A phenylalanine set in a loop, just after a leucine and an alanine, is the most distinctive residue of this site on the HTH marR-type domain-containing protein from Sphingomonadales. The binder is a 70-residue minibinder. Every structure and outcome here is computed, and none comes from an assay.

Target sequence: MQIGHTSTLAPDHEPGDRLGVMSLDPPSLPAEQSSPEPLAFEGEVALLVDLLKLGTFIGTPMREGVAEPLGLTPTDLRIILALGGEGELAGHDLSEIMGVPPMNVSRALAVLAERGLVEPGRNRSNRRRKPVRLTAAGEALFAQTVPAMERVGANLFKGVSQRDRDAFRRVAAAVLARIGIWGG

Starting binder: NPHDDLIYLLKLEIKILKKKLAASSSKKKRARYRAAIAKAKRDLGMFFKEETKWLIENGIDPSLYEARRR

Modelled complex:
């Protein structure tokens, strides 16, 4: 009587003569009957896939819920958020932060400058080339991103308990810390 | 590149599940494998929708990427 286990017992093999005899019938342990999940990935690989999915699929809510209502492309939004959070940044800093080519950043900054949203920074260090900062109008637009992001977040986390939200934040912080020391 | 990694992993997932489906005679397991394949195909479809929007926003012709969607 197998209690709580559906292991496929291989057919019993004869009490083998173990010395000098090759047994070709090891017991079969069926992975199918002992496997609780039909998924292809488990453990840490499944977690990595989830992270990749979240990083990719967040793009639509952010575009539709934040960028578009404010008249911004997703690239423009990322620049506004980066400058609003950091103050002044050079184009190469933005390119590295955003993971996009420098030409795309330069083009977006030129458009934002024409719209009066960014301007040359006042960093007195000569180590940075051509830093930019938000203008007053850019700061006002950055401020508008906060309630837009709150609405998107409320929608995405609807039905997620506070306990699970807290756990999500703890896990994310731990993983980000490990990423931060990756390679060095 | 994160985009190529996700496409690769989702396609690999589908391939693994199709192999498990072909090897299984259990009605319950076969149904679960088919559902998982359908979900993985939907996730690929969502990715390609996101990629298309990104390509358009950056002035890149999405038809240049149609082969990846087969």
């Amino acid at each position: 009587m197998q209690i709580g286990h559906t292991s496929t017992l291989a057919p019993d093999h004869e009490p083998g003569d173990r010395l000098g005899v090759m047994s070709l019938d090891p017991p079969s342990l069926p992975a199918e009957q002992s496997s609780p999940e039909p998924l292809a990935f488990e453990g840490e690989v499944a977690l990595l896939v989830d992270l990749l999915k979240l990083g990719t699929f967040i793009g639509t809510p952010m575009r539709e819920g934040v960028a578009e209502p404010l008249g911004l492309t997703p690239t423009d939004l990322r620049i506004i958020l980066a400058l609003g959070g950091e103050g002044e940044l050079a184009g190469h800093d933005l390119s590295e932060i955003m993971g996009v080519p420098p030409m795309n950043v330069s083009r977006a900054l030129a458009v934002l400058a024409e719209r009066g949203l960014v301007e040359p920074g006042r960093n007195r260090s000569n180590r940075r080339r051509k830093p930019v900062r938000l203008t007053a109008a850019g700061e006002a637009l950055f401020a508008q991103t906060v309630p837009a992001m709150e609405r998107v977040g409320a929608n995405l986390f609807k039905g997620v308990s506070q306990r699970d939200r807290d756990a999500f934040r703890r896990v994310a912080a731990a993983v980000l810390a490990r990423i931060g020391i990756w390679g060095g | 590149n994160p985009h190529d990694d996700l496409i690769y992993l989702l396609k690999l997932e589908i391939k693994i599940l199709k192999k498990k489906l072909a090897a299984s005679s259990s009605k319950k397991k076969r149904a679960r494998y088919r559902a998982a394949i359908a979900k993985a195909k939907r996730d690929l479809g969502m990715f390609f929708k996101e990629e298309t929007k990104w390509l358009i926003e950056n002035g890149i012709d999405p038809s240049l990427y149609e082969a990846r969607r087969r």

Binder helix 1 lies against the target loop at Leu39, Ala40 and Phe41 and reaches the helical stretch from Val49 to Thr56. Binder helix 2 runs past target Lys53, Phe57, Thr60, Arg63 and Glu64 toward Pro74 and Asn104. Each design makes one swap in the current lead, which at first is the starting binder.

## Design 1: Met46→Leu

Binder Met46, in helix 2, rests against target Phe57. What Met46→Leu does, basically, is leave predicted binding about as it was. Leucine meets the same ring, so either hydrophobic side chain seems adequate here. The current lead keeps methionine.

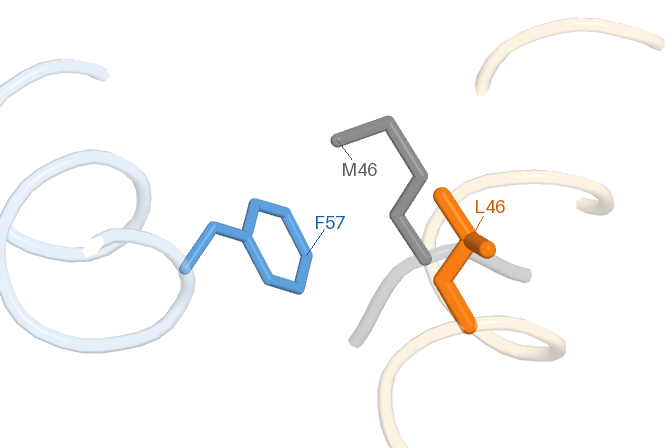
Met46→Leu beside target Phe57, with the old side chain in gray, the new one in orange and the target in blue. Dashes in these pictures mark polar contacts in a single prediction; the description keeps to bonds found in a majority of the models.

## Design 2: Glu13→Arg

Binder Glu13, in helix 1, lies against target Ala40 and Phe41. Given Glu13→Arg, the design is expected to fall short of the current lead in binding the target. It cannot be placed reliably on the target, so no contacts explain the loss, though the greater length or reversed charge may be responsible. Glu13 stays.

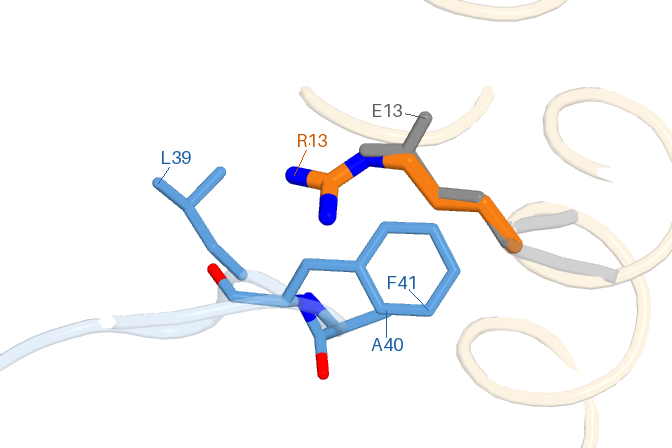
Glu13→Arg laid onto the earlier pose, with target Leu39, Ala40 and Phe41.

## Design 3: Lys29→Tyr

Binder Lys29, in helix 2, has no lasting contact with the target. Introducing Lys29→Tyr leaves predicted affinity essentially unchanged. The binder shifts and the tyrosine leans on target Glu14, a contact that apparently brings no net benefit. The swap is not kept.

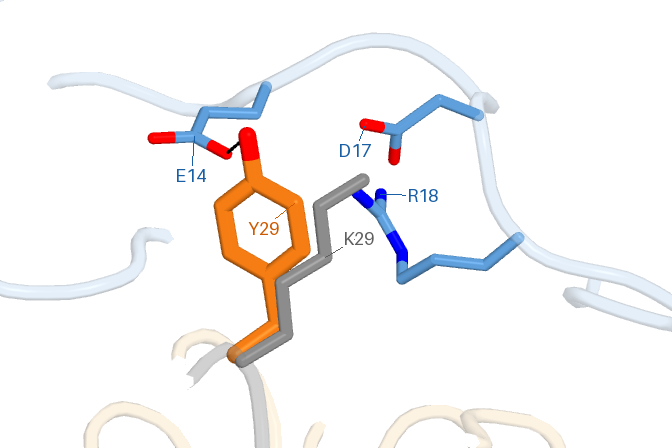
Lys29→Tyr with target Glu14, Asp17 and Arg18, the old binder laid onto the new pose.

## Design 4: Glu13→Trp

Glu13→Trp replaces the binder glutamate that touches target Ala40 and Phe41. It yields a binder predicted to grip the target less firmly than the current lead. No dependable pose emerges, so crowding of the loop by the bulky indole is only a guess. The swap is dropped.

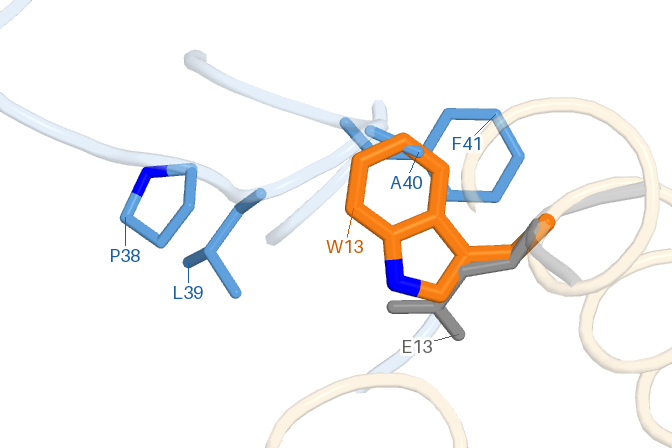
Glu13→Trp laid onto the earlier pose, with target Pro38, Leu39, Ala40 and Phe41.

## Design 5: Leu6→Glu

Binder Leu6, in helix 1, nestles against target Leu52, Lys53 and Thr56. The effect of Leu6→Glu is to reduce predicted binding. The binder's placement becomes uncertain. Glutamate could in principle pair with target Lys53, but burying a charge beside Leu52 probably costs more than that would return. Leu6 stays.

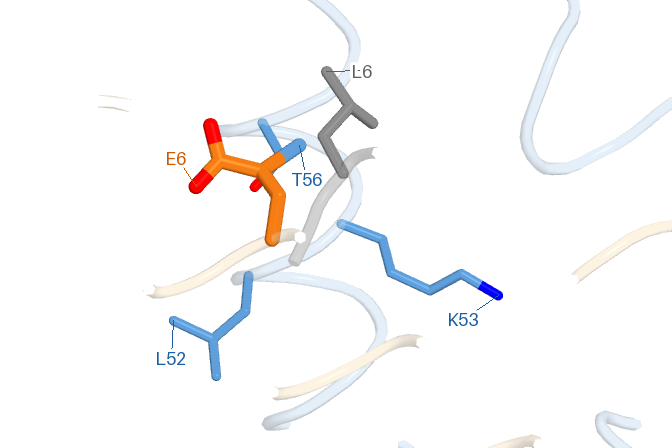
Leu6→Glu with target Leu52, Lys53 and Thr56.

## Design 6: Leu10→Pro

Binder Leu10, within helix 1, only grazes target Lys53. With Leu10→Pro, the design is expected to bind less well than the current lead. Its position on the target is unresolved. Proline lacks the backbone NH that a helix uses for hydrogen bonding, so it likely distorts the helix carrying binder Leu6 and Glu13. Leucine is retained.

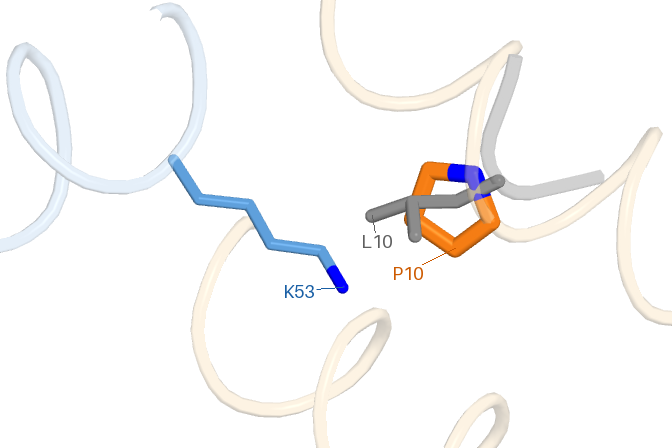
Leu10→Pro laid onto the earlier pose, with target Lys53.

## Design 7: Lys29→Met

Lys29→Met puts an uncharged, flexible side chain where the binder's lysine has no steady target partner. Introducing it leaves computed affinity about the same. Methionine brushes target Leu39, and binder Ile16 now meets target Phe41, but these additions seem too minor to matter. The current lead keeps Lys29.

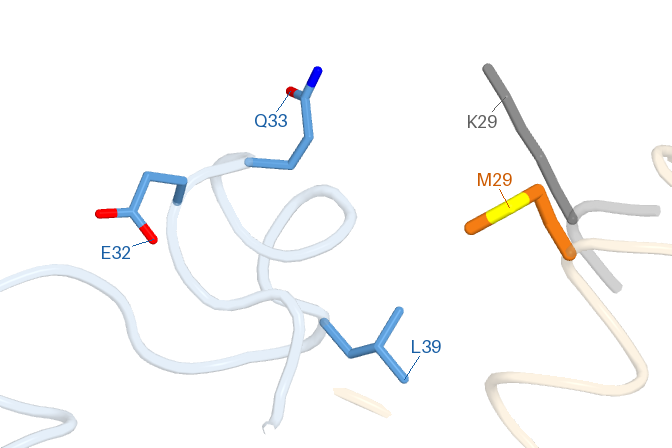
Lys29→Met with target Glu32, Gln33 and Leu39.

## Design 8: Lys53→Val

The binder's own Lys53, in helix 2, forms a salt bridge with target Glu64 while pressing against the like-charged target Arg63. Lys53→Val yields a binder predicted to grip the target far more firmly, and it becomes the current lead.

Valine keeps the contact with Arg63 without the positive charge, so relief of repulsion is a plausible reason. The pose also shifts. Binder Lys49 takes over the bridge to Glu64, though it too sits near Arg63. Binder Leu6 reaches target Phe57, while binder Leu9 and Phe47 lose their packing against target Phe41 and Phe57, respectively. Some of the gain may come from this reseating.

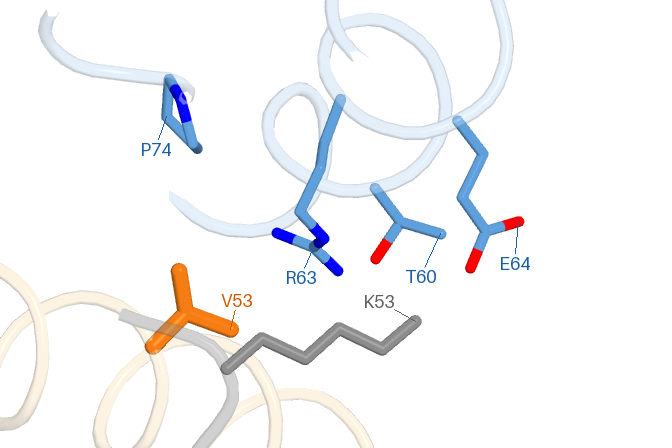
Binder Lys53→Val with target Thr60, Arg63, Glu64 and Pro74.

## Design 9: Glu13→Arg

With Val53 in place, binder Glu13 still lies against target Ala40 and Phe41. What Glu13→Arg does here is sharply reduce predicted binding. Arginine keeps only Phe41, the pose moves, and binder Leu12, Ile16 and Leu17 come away from target Phe41, Ala40 and Leu39, respectively. The longer side chain appears to lever helix 1 off the loop. Glu13 stays.

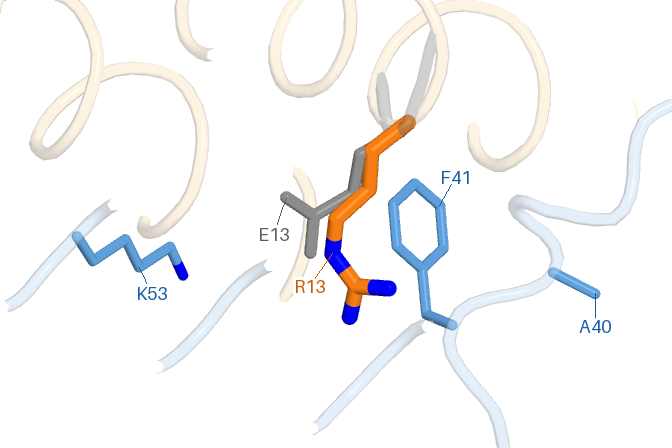
Glu13→Arg with target Ala40, Phe41 and Lys53.

## Design 10: Lys20→Leu

Binder Lys20, in helix 1, donates a hydrogen bond to the backbone of target Leu39. Given Lys20→Leu, the design is expected to fall short of the current lead. Leucine only skims Leu39, and its side chain cannot make that bond. This loss probably outweighs the return of binder Leu9 to target Phe41. Lysine is retained.

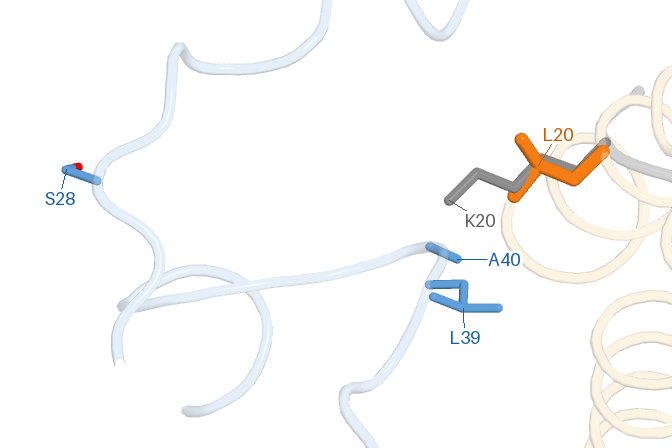
Lys20→Leu with target Ser28, Leu39 and Ala40.

## Design 11: Glu57→Asn

Binder Glu57, in helix 2, rests on target Pro74 and hydrogen-bonds to the backbone and side chain of target Thr75. Introducing Glu57→Asn greatly decreases modelled affinity. Asparagine still touches Pro74, but the bonding to Thr75 disappears and the binder shifts. A shorter, neutral amide seems unable to stand in for the carboxylate. The swap is dropped.

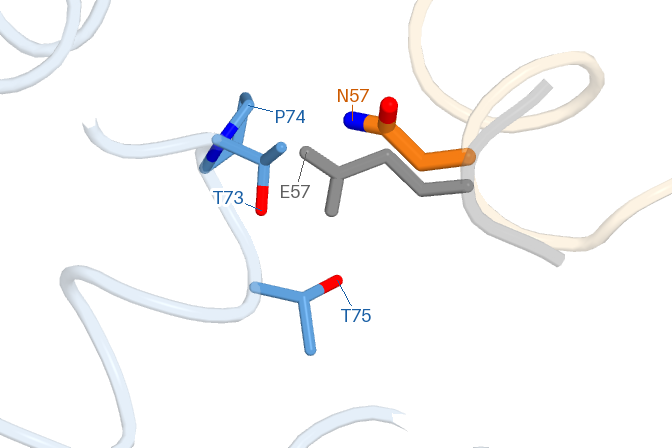
Glu57→Asn with target Thr73, Pro74 and Thr75.

## Design 12: Phe47→Thr

In the current lead, binder Phe47 in helix 2 makes only glancing contact with target Thr56 and Phe57. Phe47→Thr yields a binder predicted to hold the target far more firmly, and this design is now the current lead.

Threonine touches the same residues just as lightly, so its own contacts do not explain the gain. Elsewhere, binder Leu9 settles against target Phe41, and binder Asp43 against target Lys53. Removing a large, loosely engaged ring may let both helices seat better.

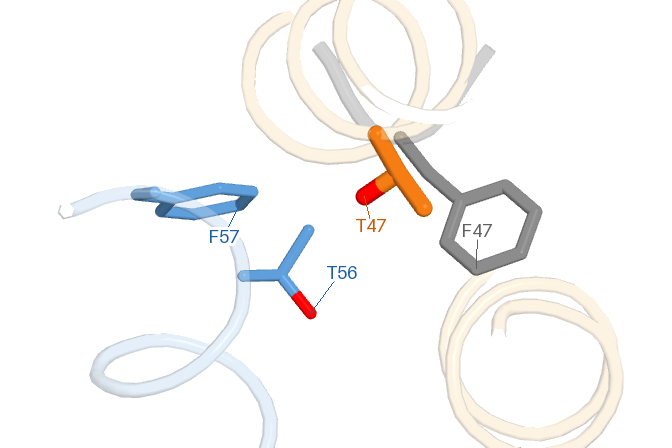
Phe47→Thr with target Thr56 and Phe57.

## Design 13: Glu13→Tyr

In the binder carrying Thr47 and Val53, Glu13 remains against target Ala40 and Phe41. The net effect of Glu13→Tyr is to reduce predicted binding. Tyrosine lies along target Leu39, Ala40 and Phe41 and hydrogen-bonds to the backbone of Leu39 and Ala40. Yet the pose shifts, and binder Leu12, Ile16 and Leu17 lose the same loop contacts as with arginine. The larger residue seems to gain its contacts at its neighbours' expense, and it is not kept.

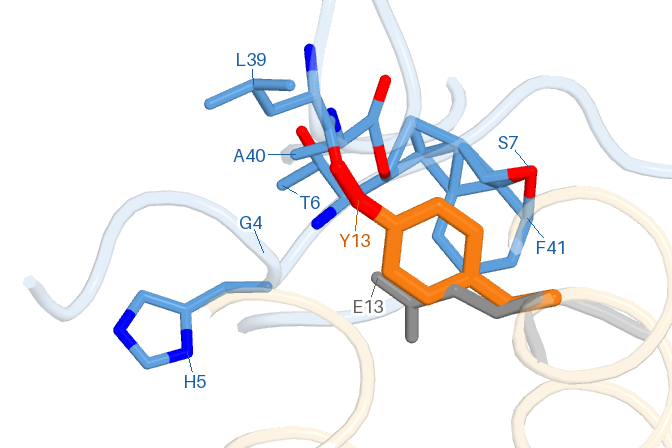
Glu13→Tyr with target Gly4 to Ser7 and Leu39 to Phe41, the old binder laid onto the new pose.

## Design 14: Glu57→Val

Binder Glu57 now sits on target Pro74 and hydrogen-bonds to target Thr75. Given Glu57→Val, the design is expected to bind less well than the current lead. Valine loses these contacts, although its backbone bonds to target Asn104. As with asparagine, losing Thr75 is the likely cost. Glutamate stays.

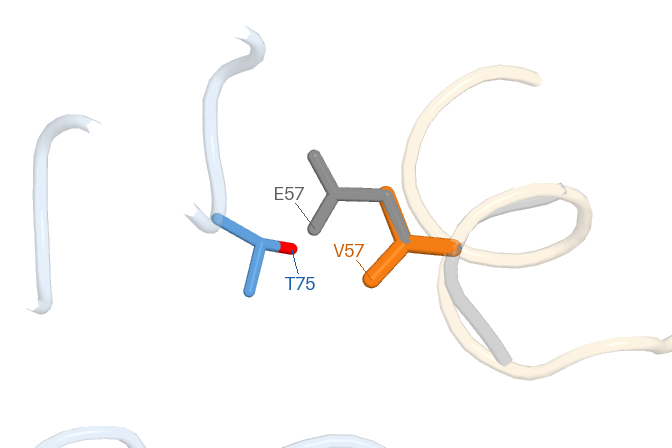
Glu57→Val with target Thr75, the old binder laid onto the new pose.

## Design 15: Leu6→Tyr

Binder Leu6 fits against target Leu52, Lys53 and Thr56. Introducing Leu6→Tyr lowers predicted affinity by a wide margin. Tyrosine keeps those partners and adds target Phe57, and binder Thr47 closes on Thr56. However, binder Leu9 leaves target Phe41, and binder Lys20 loses its salt bridge to target Glu37 and its bond to the backbone of target Pro38. The ring may act as a wedge that loosens helix 1 farther along. Leu6 stays.

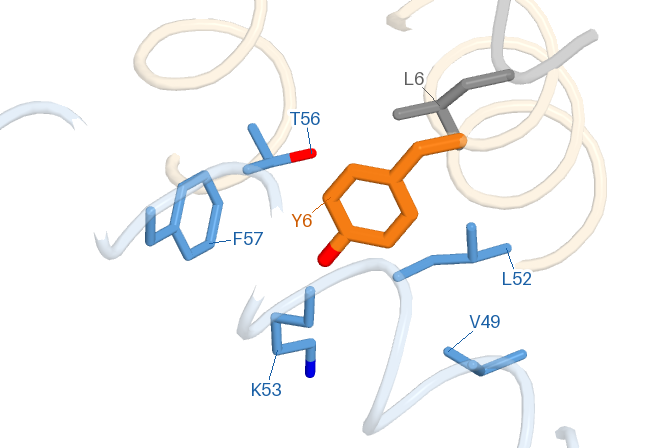
Leu6→Tyr with target Val49, Leu52, Lys53, Thr56 and Phe57.

## What the predictions favor

The best of the series is design 12, carrying Phe47→Thr + Lys53→Val. It is predicted to bind far better than the starting binder, and its interface is modelled with confidence.

Final binder: NPHDDLIYLLKLEIKILKKKLAASSSKKKRARYRAAIAKAKRDLGMTFKEETVWLIENGIDPSLYEARRR

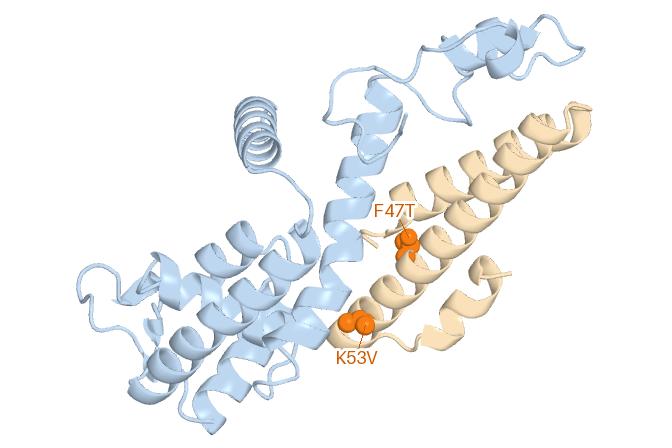
The whole final complex, with the target in pale blue, the binder in pale orange and the changed side chains, Thr47 and Val53, as orange spheres.

On helix 1, the predictions favor a hydrophobic face of modest bulk. Binder Leu6 fits the patch at target Leu52, Lys53 and Thr56, while binder Leu9, Leu12, Ile16 and Leu17 cover the target loop from Leu39 to Phe41. Glutamate at binder position 13 outperforms every larger residue tried, and position 20 appears to need a donor such as lysine that reaches the loop's backbone.

On helix 2, they favor a small side chain at binder position 47, an uncharged one at 53 beside target Arg63, and a glutamate at 57 that can bond to target Thr75. Methionine and leucine serve about equally at binder position 46. Position 29 tolerates the swaps tried in the starting binder, although Lys29 pairs with target Glu37 in the final model. Binder Asp43 and Glu50 form salt bridges with target Lys53 and Arg63, respectively, but no swap tests them.

The predictions argue against proline within helix 1, an acidic or aromatic residue at binder position 6, and extra bulk at 13. More generally, they disfavor side chains that add contacts of their own while pulling the rest of helix 1 away from the target's Phe41 loop.